# Notebook: an antibody Fv against a DUF2218 domain-containing protein

## The starting design and how it sits

The target is a DUF2218 domain-containing protein from Pseudomonas. The binder is an antibody Fv, one heavy and one light variable domain, each numbered sequentially along its chain.

Target sequence: MPESSTQIATDNPQRLITRLSNHWAHKFPVTRGEGRSEISLSLGLCQLEAHGTTLRVRLKGEEDALRQLETVVASHLQRMAAEPLPEFIWNPSHPDSTRSNP

Starting design, heavy then light: VH: EVQLVESGGGLVQPGRSLKLSCLASGSLRNVLAMKWIRQAPGKGLEWVASIEMFDGSTYYADTVKGRFTISRDNARNTLYLQMTSLRSEDTALYYCAAGLTLGRRIRYLFWGPGTVVTVSS VL: EIVLTQSPTTMAASPGEKVTLNCLASSSIRYITWYQQKSGASPKLWIYGTSNLASGVPNRFSGSGSGTSYSLAISSMEAEDVATYYCLHSGYGVIDTFGAGTKLELK

Here is the predicted structure of the unmutated complex.
Amino acid sequence: MPESSTQIATDNPQRLITRLSNHWAHKFPVTRGEGRSEISLSLGLCQLEAHGTTLRVRLKGEEDALRQLETVVASHLQRMAAEPLPEFIWNPSHPDSTRSNP
Amino acid sequence: EVQLVESGGGLVQPGRSLKLSCLASGSLRNVLAMKWIRQAPGKGLEWVASIEMFDGSTYYADTVKGRFTISRDNARNTLYLQMTSLRSEDTALYYCAAGLTLGRRIRYLFWGPGTVVTVSS
Amino acid sequence: EIVLTQSPTTMAASPGEKVTLNCLASSSIRYITWYQQKSGASPKLWIYGTSNLASGVPNRFSGSGSGTSYSLAISSMEAEDVATYYCLHSGYGVIDTFGAGTKLELK
Repeated sequence: MPESSTQIATDNPQRLITRLSNHWAHKFPVTRGEGRSEISLSLGLCQLEAHGTTLRVRLKGEEDALRQLETVVASHLQRMAAEPLPEFIWNPSHPDSTRSNP
Repeated sequence: EVQLVESGGGLVQPGRSLKLSCLASGSLRNVLAMKWIRQAPGKGLEWVASIEMFDGSTYYADTVKGRFTISRDNARNTLYLQMTSLRSEDTALYYCAAGLTLGRRIRYLFWGPGTVVTVSS
Repeated sequence: EIVLTQSPTTMAASPGEKVTLNCLASSSIRYITWYQQKSGASPKLWIYGTSNLASGVPNRFSGSGSGTSYSLAISSMEAEDVATYYCLHSGYGVIDTFGAGTKLELK
């Protein structure tokens, strides 16, 4: 299944994870853990992880839906941030392609 | 194939309210967001507000925040712009627009013909 | 926050002349969209994804650019090309920034 990922520098990645998860919890299944959340959106899967001052985002879905999912997730995170976030640079991948660039 | 028709424009006094409507027809399958964009007489295009089709999230230009509300009636395929505390600088032709995707990342707007709002004493 | 600066503000060209309109972004973006607006009409999609002509757009039009610098060119001006041209950046698909427009006139 196609994947797309990004890493965003932010002072409080956990706050973004919590706000986004709460926003969608009434519409979509959300599985939460320490410093992470997984949201089963209609367009595909959204995985969020906090690592220090970095928010890691991984999206999984069909190729056409994945581009729309990138837009939806990025725009919501930008709206929820206390300070402007850096521009989201999405790195497309497939399970095999992640091995070719260790 | 998307058709957009705005209505509800008119002449109003400063401080008053007005609600614009936009009826959408045709296939909305590739529509990411519905939008209001305005053009003051002799001026350029200015984005006003957007509503996402996915989850109904709304976004506003700083010039209208707190005064305008974008909303949508899914059952009627109608987009609204509730405008309050109108000012003379809100005088413009208001376009309804649909934000479409061509391919995976290319985004463009499909426009209605617009409805005129004049705010004058 | 992206700001688009179009230049020139107004341009006049004789029939057959090459025309180049510029759009400068305040920071690097991935692509630009161009709209043509005739007097009294709604804007029409003209060029998308920086360089792709919309349906019905004559082949004398082209788009190019990358990073912060983008342009729309007409290889040979025709009377029907008289219009105002706007560049657009659509942040995250929901927030739009328009350039102020370039008015193209017939000399």

Every structure here is a computed model, and every verdict on binding is read from those models; nothing has been measured.

Three binder residues carry the starting interface. Heavy Phe54, in CDR-H2, sits in a largely nonpolar patch of the target formed by Trp24, Phe28, Leu41, Leu43 and Val72. Its neighbor, heavy Asp55, hydrogen-bonds to target His23, Trp24 and His76, and its backbone bonds to target Lys27. Light Tyr92, in CDR-L3, rests against target Ser75 and Gln78. Each candidate below changes two residues of the running best.

## Candidate 1: heavy D55T/R105G

Heavy Asp55 holds the polar network around target His23, Trp24, Lys27 and His76. Heavy Arg105, in CDR-H3, has no lasting target contact. The double replacement is predicted to diminish binding greatly, so the starting design stays. The model gives no reliable placement from which to read new contacts. A likely factor is that Thr lacks the negative charge Asp offers near Lys27.

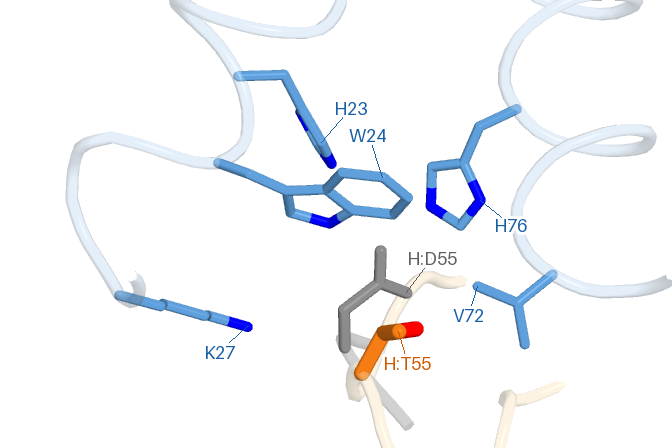
Heavy D55T near target His23, Trp24, Lys27, Val72 and His76, with the old side chain gray, the new one orange and target residues blue. Here and below, any dashes link polar atoms that lie close in one sampled model; a bond that most other predictions lack is treated as absent in the text.

## Candidate 2: heavy F54R/light Y92F

Heavy Phe54 fills the nonpolar patch, while light Tyr92 lies on target Ser75 and Gln78. Predicted affinity falls steeply, and neither replacement is kept. The predicted complex is too uncertain to show what Arg54 or Phe92 would touch. Putting a charged side chain among Phe28, Leu41, Leu43 and Val72 is a plausible cause, though the light-chain change cannot be excluded.

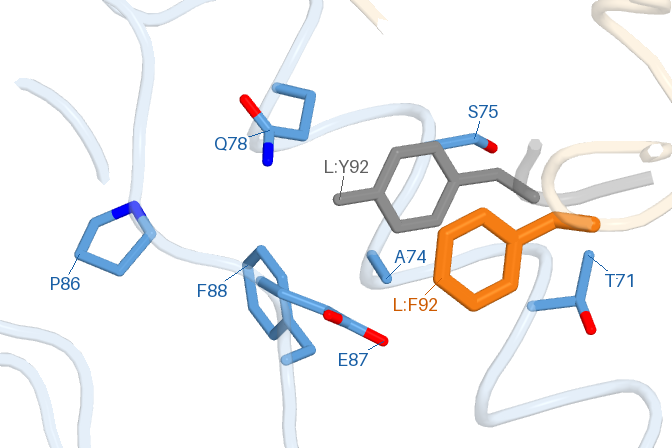
Light Y92F laid onto the earlier pose, near target Thr71, Ala74, Ser75 and Gln78.

## Candidate 3: heavy Y59N/R107K

Heavy Tyr59, in CDR-H2, only grazes target Arg79, and heavy Arg107, in CDR-H3, makes no steady contact. This candidate ranks worse in the predictions, and the starting design remains the running best. No dependable pose emerges. Asn is shorter than Tyr and may reach Arg79 less well, but such slight starting contacts leave the result largely unexplained.

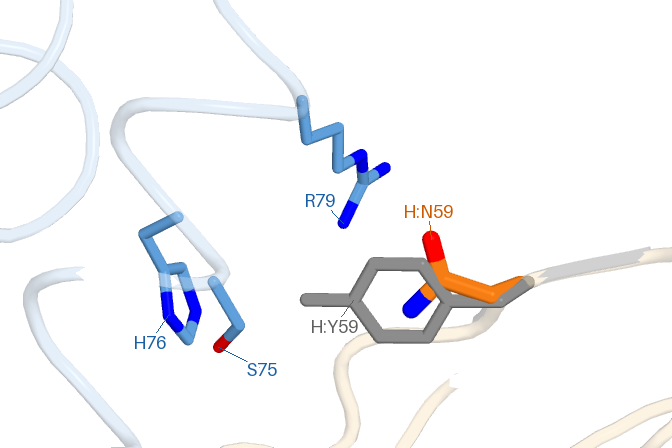
Heavy Y59N laid onto the earlier pose, near target Ser75, His76 and Arg79.

## Candidate 4: heavy D55P/Y59F

The first replacement removes the Asp55 side chain that bonds to target His23, Trp24 and His76; the second takes the hydroxyl from Tyr59, which lightly touches Arg79. The pair is predicted to weaken binding severely and is dropped. The new arrangement cannot be read with confidence. Pro has no polar side chain to replace Asp's hydrogen bonds, which probably matters more than the small change at 59.

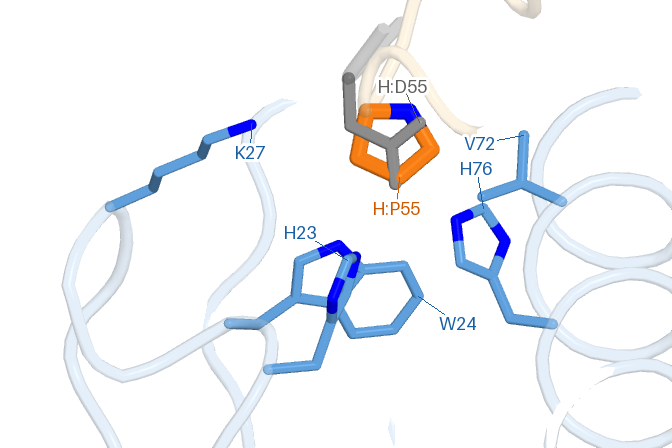
Heavy D55P laid onto the earlier pose, near target His23, Trp24, Lys27 and His76.

## Candidate 5: heavy Y59Q/R105Y

Heavy Tyr59 again has only its light touch on target Arg79, and heavy Arg105 has no steady partner. Predicted affinity is essentially unchanged, so the starting design is retained. Gln59 keeps the same faint contact with Arg79, and Tyr105 gains nothing lasting. With so little altered at the interface, a flat result is unsurprising.

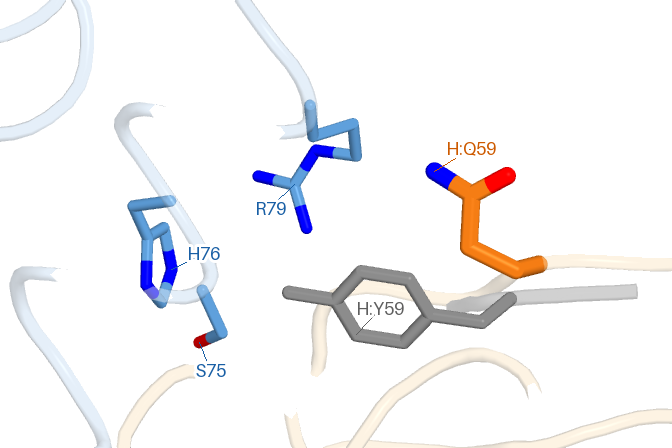
Heavy Y59Q near target Ser75, His76 and Arg79.

## Candidate 6: heavy N30L/F54L

Heavy Asn30, in CDR-H1, has no steady target contact, while Phe54 occupies the nonpolar patch. Together the replacements are predicted to boost binding, and this candidate becomes the running best.

The whole pose shifts. Leu30 now lies against target Asp64 and Gln68, with a backbone hydrogen bond to Gln68. Leu54 still meets Trp24, Phe28, Leu41 and Val72, but not Leu43. Elsewhere, heavy Arg29 forms a salt bridge with Glu62, Thr101 reaches Gln68 and Arg104 reaches Trp90. The added contacts probably help, but the two replacements cannot be credited separately.

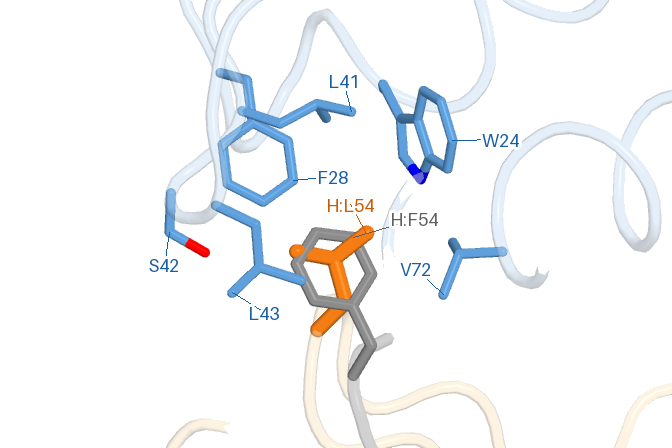
Heavy F54L near target Trp24, Phe28, Leu41, Leu43 and Val72.

## Candidate 7: heavy L30G/T101N

Heavy Leu30 touches target Asp64 and Gln68, and heavy Thr101, in CDR-H3, also meets Gln68. The double change is expected to reduce affinity by a large margin, and the running best stands. The model does not settle on a trustworthy pose. Gly has no side chain with which to cover Asp64 and Gln68, a likely part of the loss.

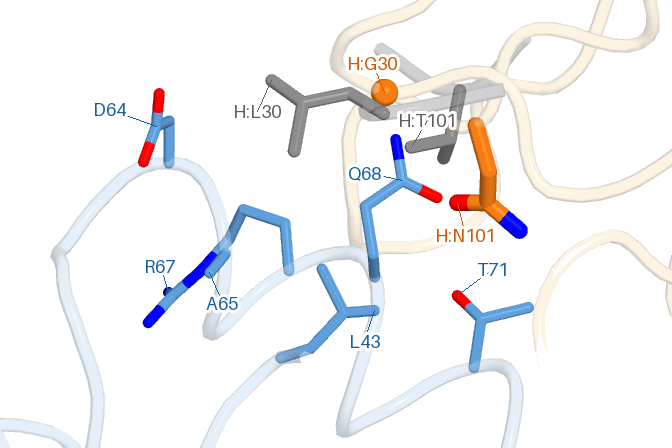
Heavy L30G/T101N laid onto the earlier pose, near target Asp64, Gln68 and Thr71.

## Candidate 8: heavy E52D/R104G

Heavy Glu52, in CDR-H2, hydrogen-bonds to target His76 and pairs with Arg79. Heavy Arg104, in CDR-H3, touches Arg67, Glu70 and Trp90; it forms a salt bridge with Glu70 despite the like charge of Arg67. This candidate ranks worse in the predictions and is set aside.

Asp52 preserves both polar contacts, whereas Gly104 only brushes Thr71. Light Tyr92 and Val94 gain contact with Arg79, but the Arg29 bridge to Glu62 disappears. Losing the charged side chain at 104 is the more likely cost.

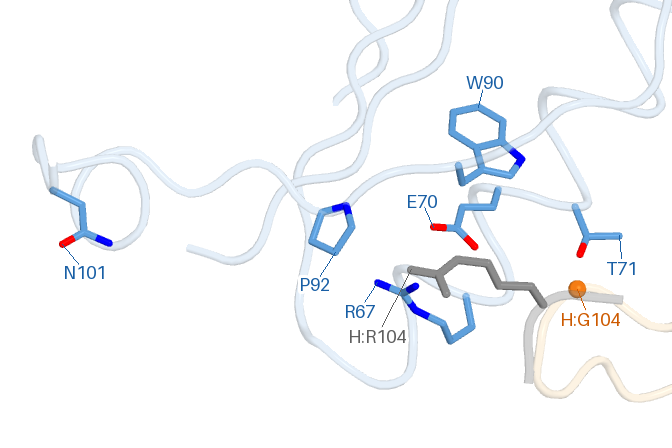
Heavy R104G near target Arg67, Glu70, Thr71 and Trp90.

## Candidate 9: heavy L30G/light Y92L

Heavy Leu30 makes its contacts with target Asp64 and Gln68. Light Tyr92 now covers Ala74, Ser75 and Gln78, with a hydrogen bond to Gln78. The combination is predicted to weaken binding, and it goes no further. Its new contacts cannot be assigned. Gly30 loses side-chain cover and Leu92 cannot hydrogen-bond through its side chain; either could contribute.

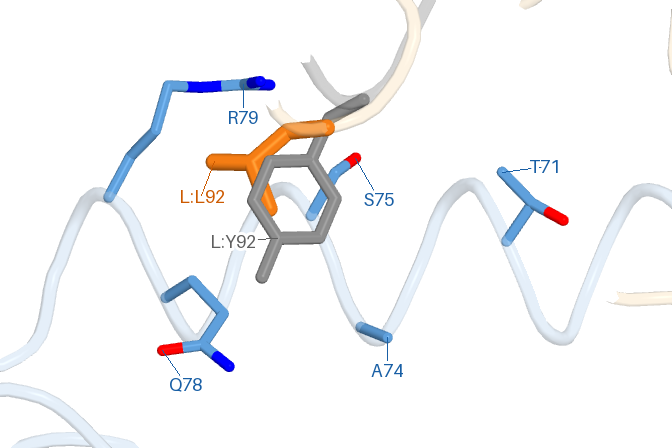
Light Y92L near target Thr71, Ala74, Ser75, Gln78 and Arg79.

## Candidate 10: heavy L32S/Y59N

Heavy Leu32, in CDR-H1, lies on target Gln68 and Thr71. In the shifted pose, heavy Tyr59 both hydrogen-bonds to and covers Arg79. Predicted affinity drops sharply, leaving the running best in place. No firm placement is available for either new residue. Small, polar Ser offers less nonpolar surface than Leu, while Asn lacks Tyr's ring; the trial does not separate these effects.

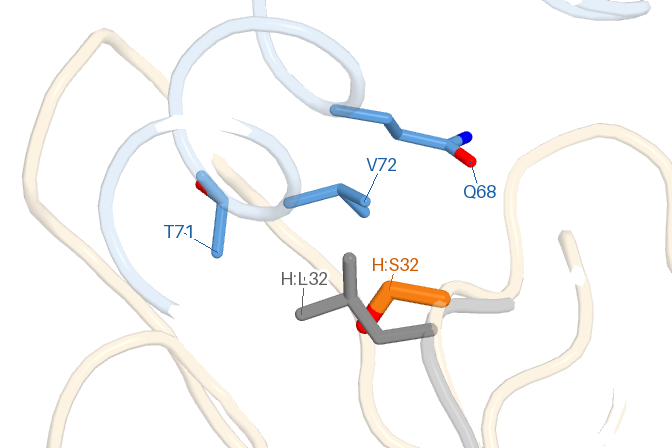
Heavy L32S near target Gln68, Thr71 and Val72.

## Candidate 11: heavy D55A/R104W

Heavy Asp55 hydrogen-bonds to target His23 and Trp24, with its backbone bonded to Lys27. Heavy Arg104 touches Arg67, Glu70 and Trp90 and pairs with Glu70. These replacements are predicted to diminish binding strongly, so neither is adopted. The resulting pose is unreliable. Ala cannot make Asp's side-chain hydrogen bonds, and Trp cannot supply Arg's positive charge to Glu70; both losses are plausible contributors.

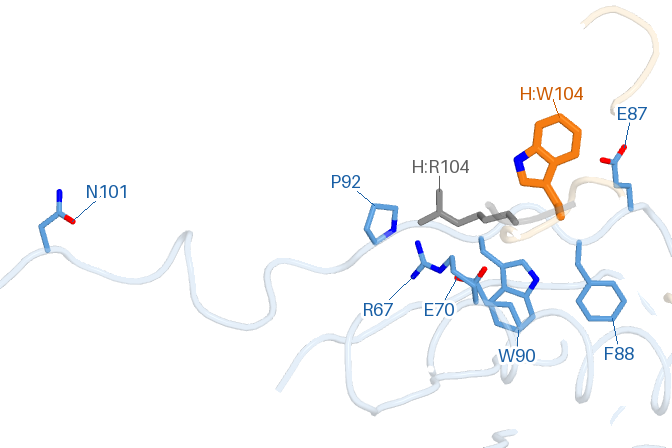
Heavy R104W near target Arg67, Glu70, Glu87 and Trp90.

## Candidate 12: heavy R105K/light G91Y

Heavy Arg105 just grazes target Glu87, and light Gly91, in CDR-L3, has no steady contact. The pair ranks better in the predictions and is carried forward as the running best.

Lys105 has no lasting contact, while Tyr91 lightly meets Gln78. Light Tyr92 gains Thr71 but loses its hydrogen bond to Gln78. Heavy Leu30 no longer covers Gln68, and heavy Glu52 loses its bridge to Arg79. These mixed changes do not clearly explain the gain.

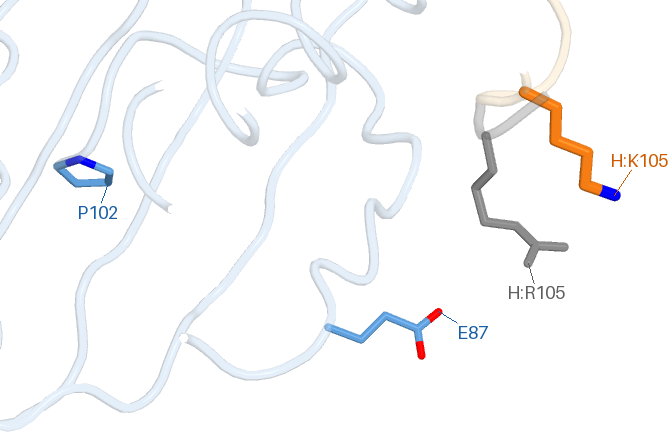
Heavy R105K near target Glu87 and Pro102.

## Candidate 13: heavy L32F/light Y91G

Heavy Leu32 now meets target Thr71, and light Tyr91 lightly touches Gln78. The replacement pair is predicted to weaken binding severely, and the running best is unchanged. Phe32 actually covers both Gln68 and Thr71, while Gly91 has no steady contact. Heavy Arg104 loses its packing against Glu70 and Trp90, and light Tyr92 loses Thr71. Those losses may outweigh the added contact at 32.

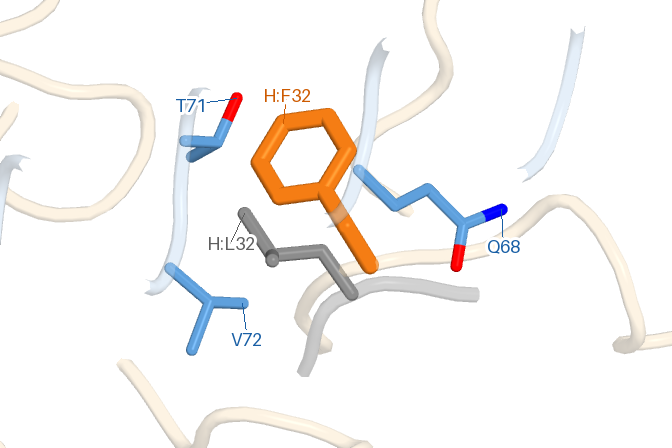
Heavy L32F near target Gln68, Thr71 and Val72.

## Candidate 14: heavy L54F/light R30K

Heavy Leu54 sits against target Leu41, Leu43 and Val72. Light Arg30, in CDR-L1, covers Glu87 and forms a salt bridge with it. Predicted affinity falls far below that of the running best, which is retained. The new interface cannot be read reliably. Phe's larger ring may suit this shifted pose less well than Leu, but the loss could also involve Lys30, even though it keeps the positive charge.

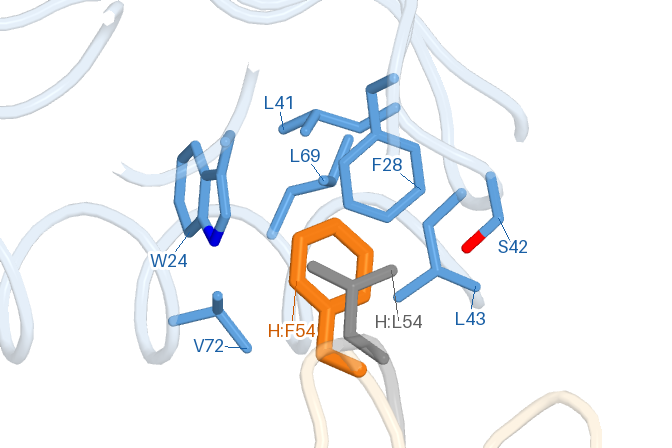
Heavy L54F near target Trp24, Phe28, Leu41, Leu43 and Val72.

## Candidate 15: heavy L30N/light Y91L

Heavy Leu30 lies on target Asp64, and light Tyr91 has its slight contact with Gln78. Together, the changes are expected to reduce affinity greatly and are not kept. Asn30 makes only a glancing contact with Gln68, Leu91 has no steady contact, and light Tyr92 loses Thr71. Reduced cover at both edges of the interface probably contributes.

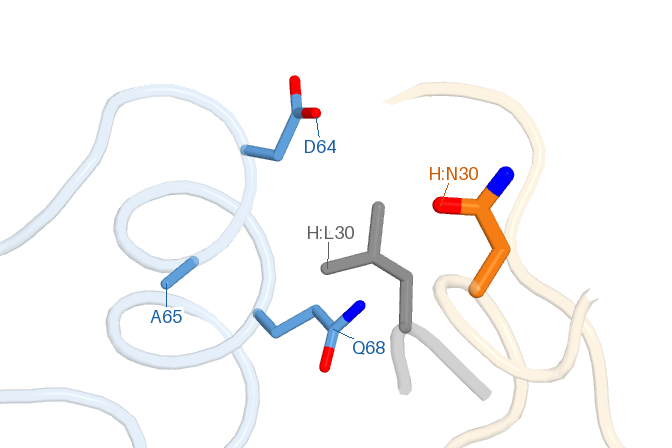
Heavy L30N near target Asp64, Ala65 and Gln68.

## Candidate 16: heavy L32V/L54I

Heavy Leu32 touches target Thr71, and heavy Leu54 touches Leu41, Leu43 and Val72. This conservative pair ranks worse in the predictions, so both Leu residues stay. Val32 meets Gln68 instead of Thr71; Ile54 meets Phe28, Leu43 and Val72 but not Leu41. Arg104 also loses packing against Glu70. Nonpolar character alone is evidently not enough in these models, and the altered side-chain shapes may matter.

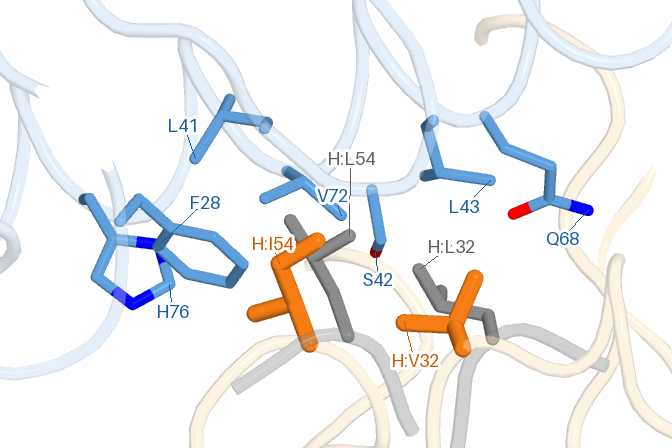
Heavy L54I/L32V near target Phe28, Leu41, Leu43, Gln68 and Val72.

## Candidate 17: heavy L54D/light Y91W

Heavy Leu54 again fills the patch beside target Leu41, Leu43 and Val72, while light Tyr91 skims Gln78. The double replacement is predicted to diminish binding drastically, and it is discarded. The model offers no dependable new contacts. A negatively charged Asp among nonpolar side chains is a probable cause, though Trp91 changes at the same time.

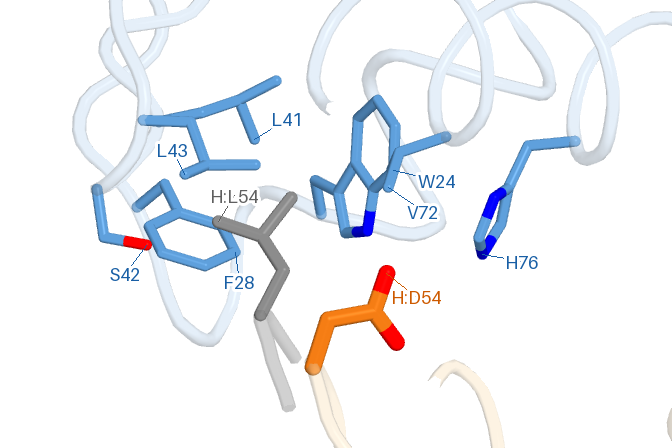
Heavy L54D near target Trp24, Phe28, Leu41, Leu43 and Val72.

## Candidate 18: heavy R29K/E52Y

Heavy Arg29, in CDR-H1, forms a salt bridge with target Asp64. Heavy Glu52 hydrogen-bonds to and covers His76. The combination is expected to enhance affinity, and both replacements enter the running best.

Lys29 gives up the salt bridge but gains a backbone hydrogen bond to Gln68. Tyr52 covers Val72, Ser75 and His76 and hydrogen-bonds to Ser75. Tyr's aromatic ring and hydroxyl suit this mixed surface, a likely source of the gain, although Lys29 may share in it.

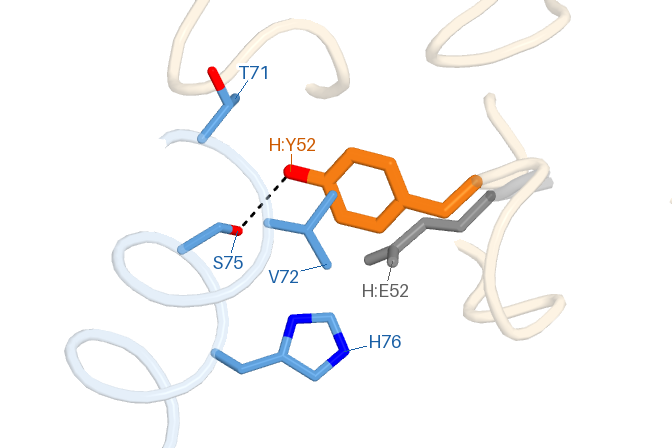
Heavy E52Y near target Thr71, Val72, Ser75 and His76.

## The final design

The last candidate is the best overall, with predicted affinity far above that of the starting design. It carries heavy R29K/N30L/E52Y/F54L/R105K and light G91Y.

Final design, heavy then light: VH: EVQLVESGGGLVQPGRSLKLSCLASGSLKLVLAMKWIRQAPGKGLEWVASIYMLDGSTYYADTVKGRFTISRDNARNTLYLQMTSLRSEDTALYYCAAGLTLGRKIRYLFWGPGTVVTVSS VL: EIVLTQSPTTMAASPGEKVTLNCLASSSIRYITWYQQKSGASPKLWIYGTSNLASGVPNRFSGSGSGTSYSLAISSMEAEDVATYYCLHSYYGVIDTFGAGTKLELK

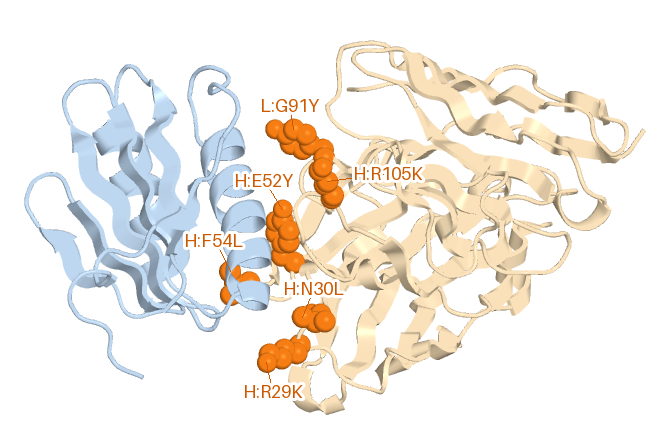
The whole final complex, with the target pale blue, the binder pale orange and the side chains that differ from the start shown as orange spheres.

## What this target wants from a binder

Because every candidate changes two residues, these lessons are what the predictions favor, not isolated effects.

The center calls for a nonpolar side chain at heavy 54, facing target Leu43 and Val72. Leu is favored in the final pose; Arg and Asp both appear in heavily weakened pairs, and neither Phe nor Ile improves on Leu when tried against it. Beside it, heavy Asp55 is worth keeping for its bonds to His23, Trp24, His76 and Lys27: Thr, Pro and Ala all coincide with large predicted losses.

Along the target helix, the predictions favor Leu at heavy 30 and 32, near Asp64, Gln68 and Thr71. Gly or Asn at 30, and Ser, Phe or Val at 32, all appear in weaker candidates. Heavy 52 favors Tyr, which combines ring contact with a hydrogen bond to Ser75.

At the edges, a positive charge at heavy 104 suits Glu70, and light Arg30 pairs with Glu87. Tyr at light 92 covers Thr71, Ala74, Ser75 and Gln78; Phe and Leu bring no improvement. Heavy Tyr59 serves Arg79 in the final pose, though Gln was neutral in the original one. Light Tyr91 is favored over Gly, Leu and Trp, but its faint contact leaves the reason open.

The main things to avoid are charge in the nonpolar patch, loss of Asp55's polar network, and trimming the side chains that cover the helix.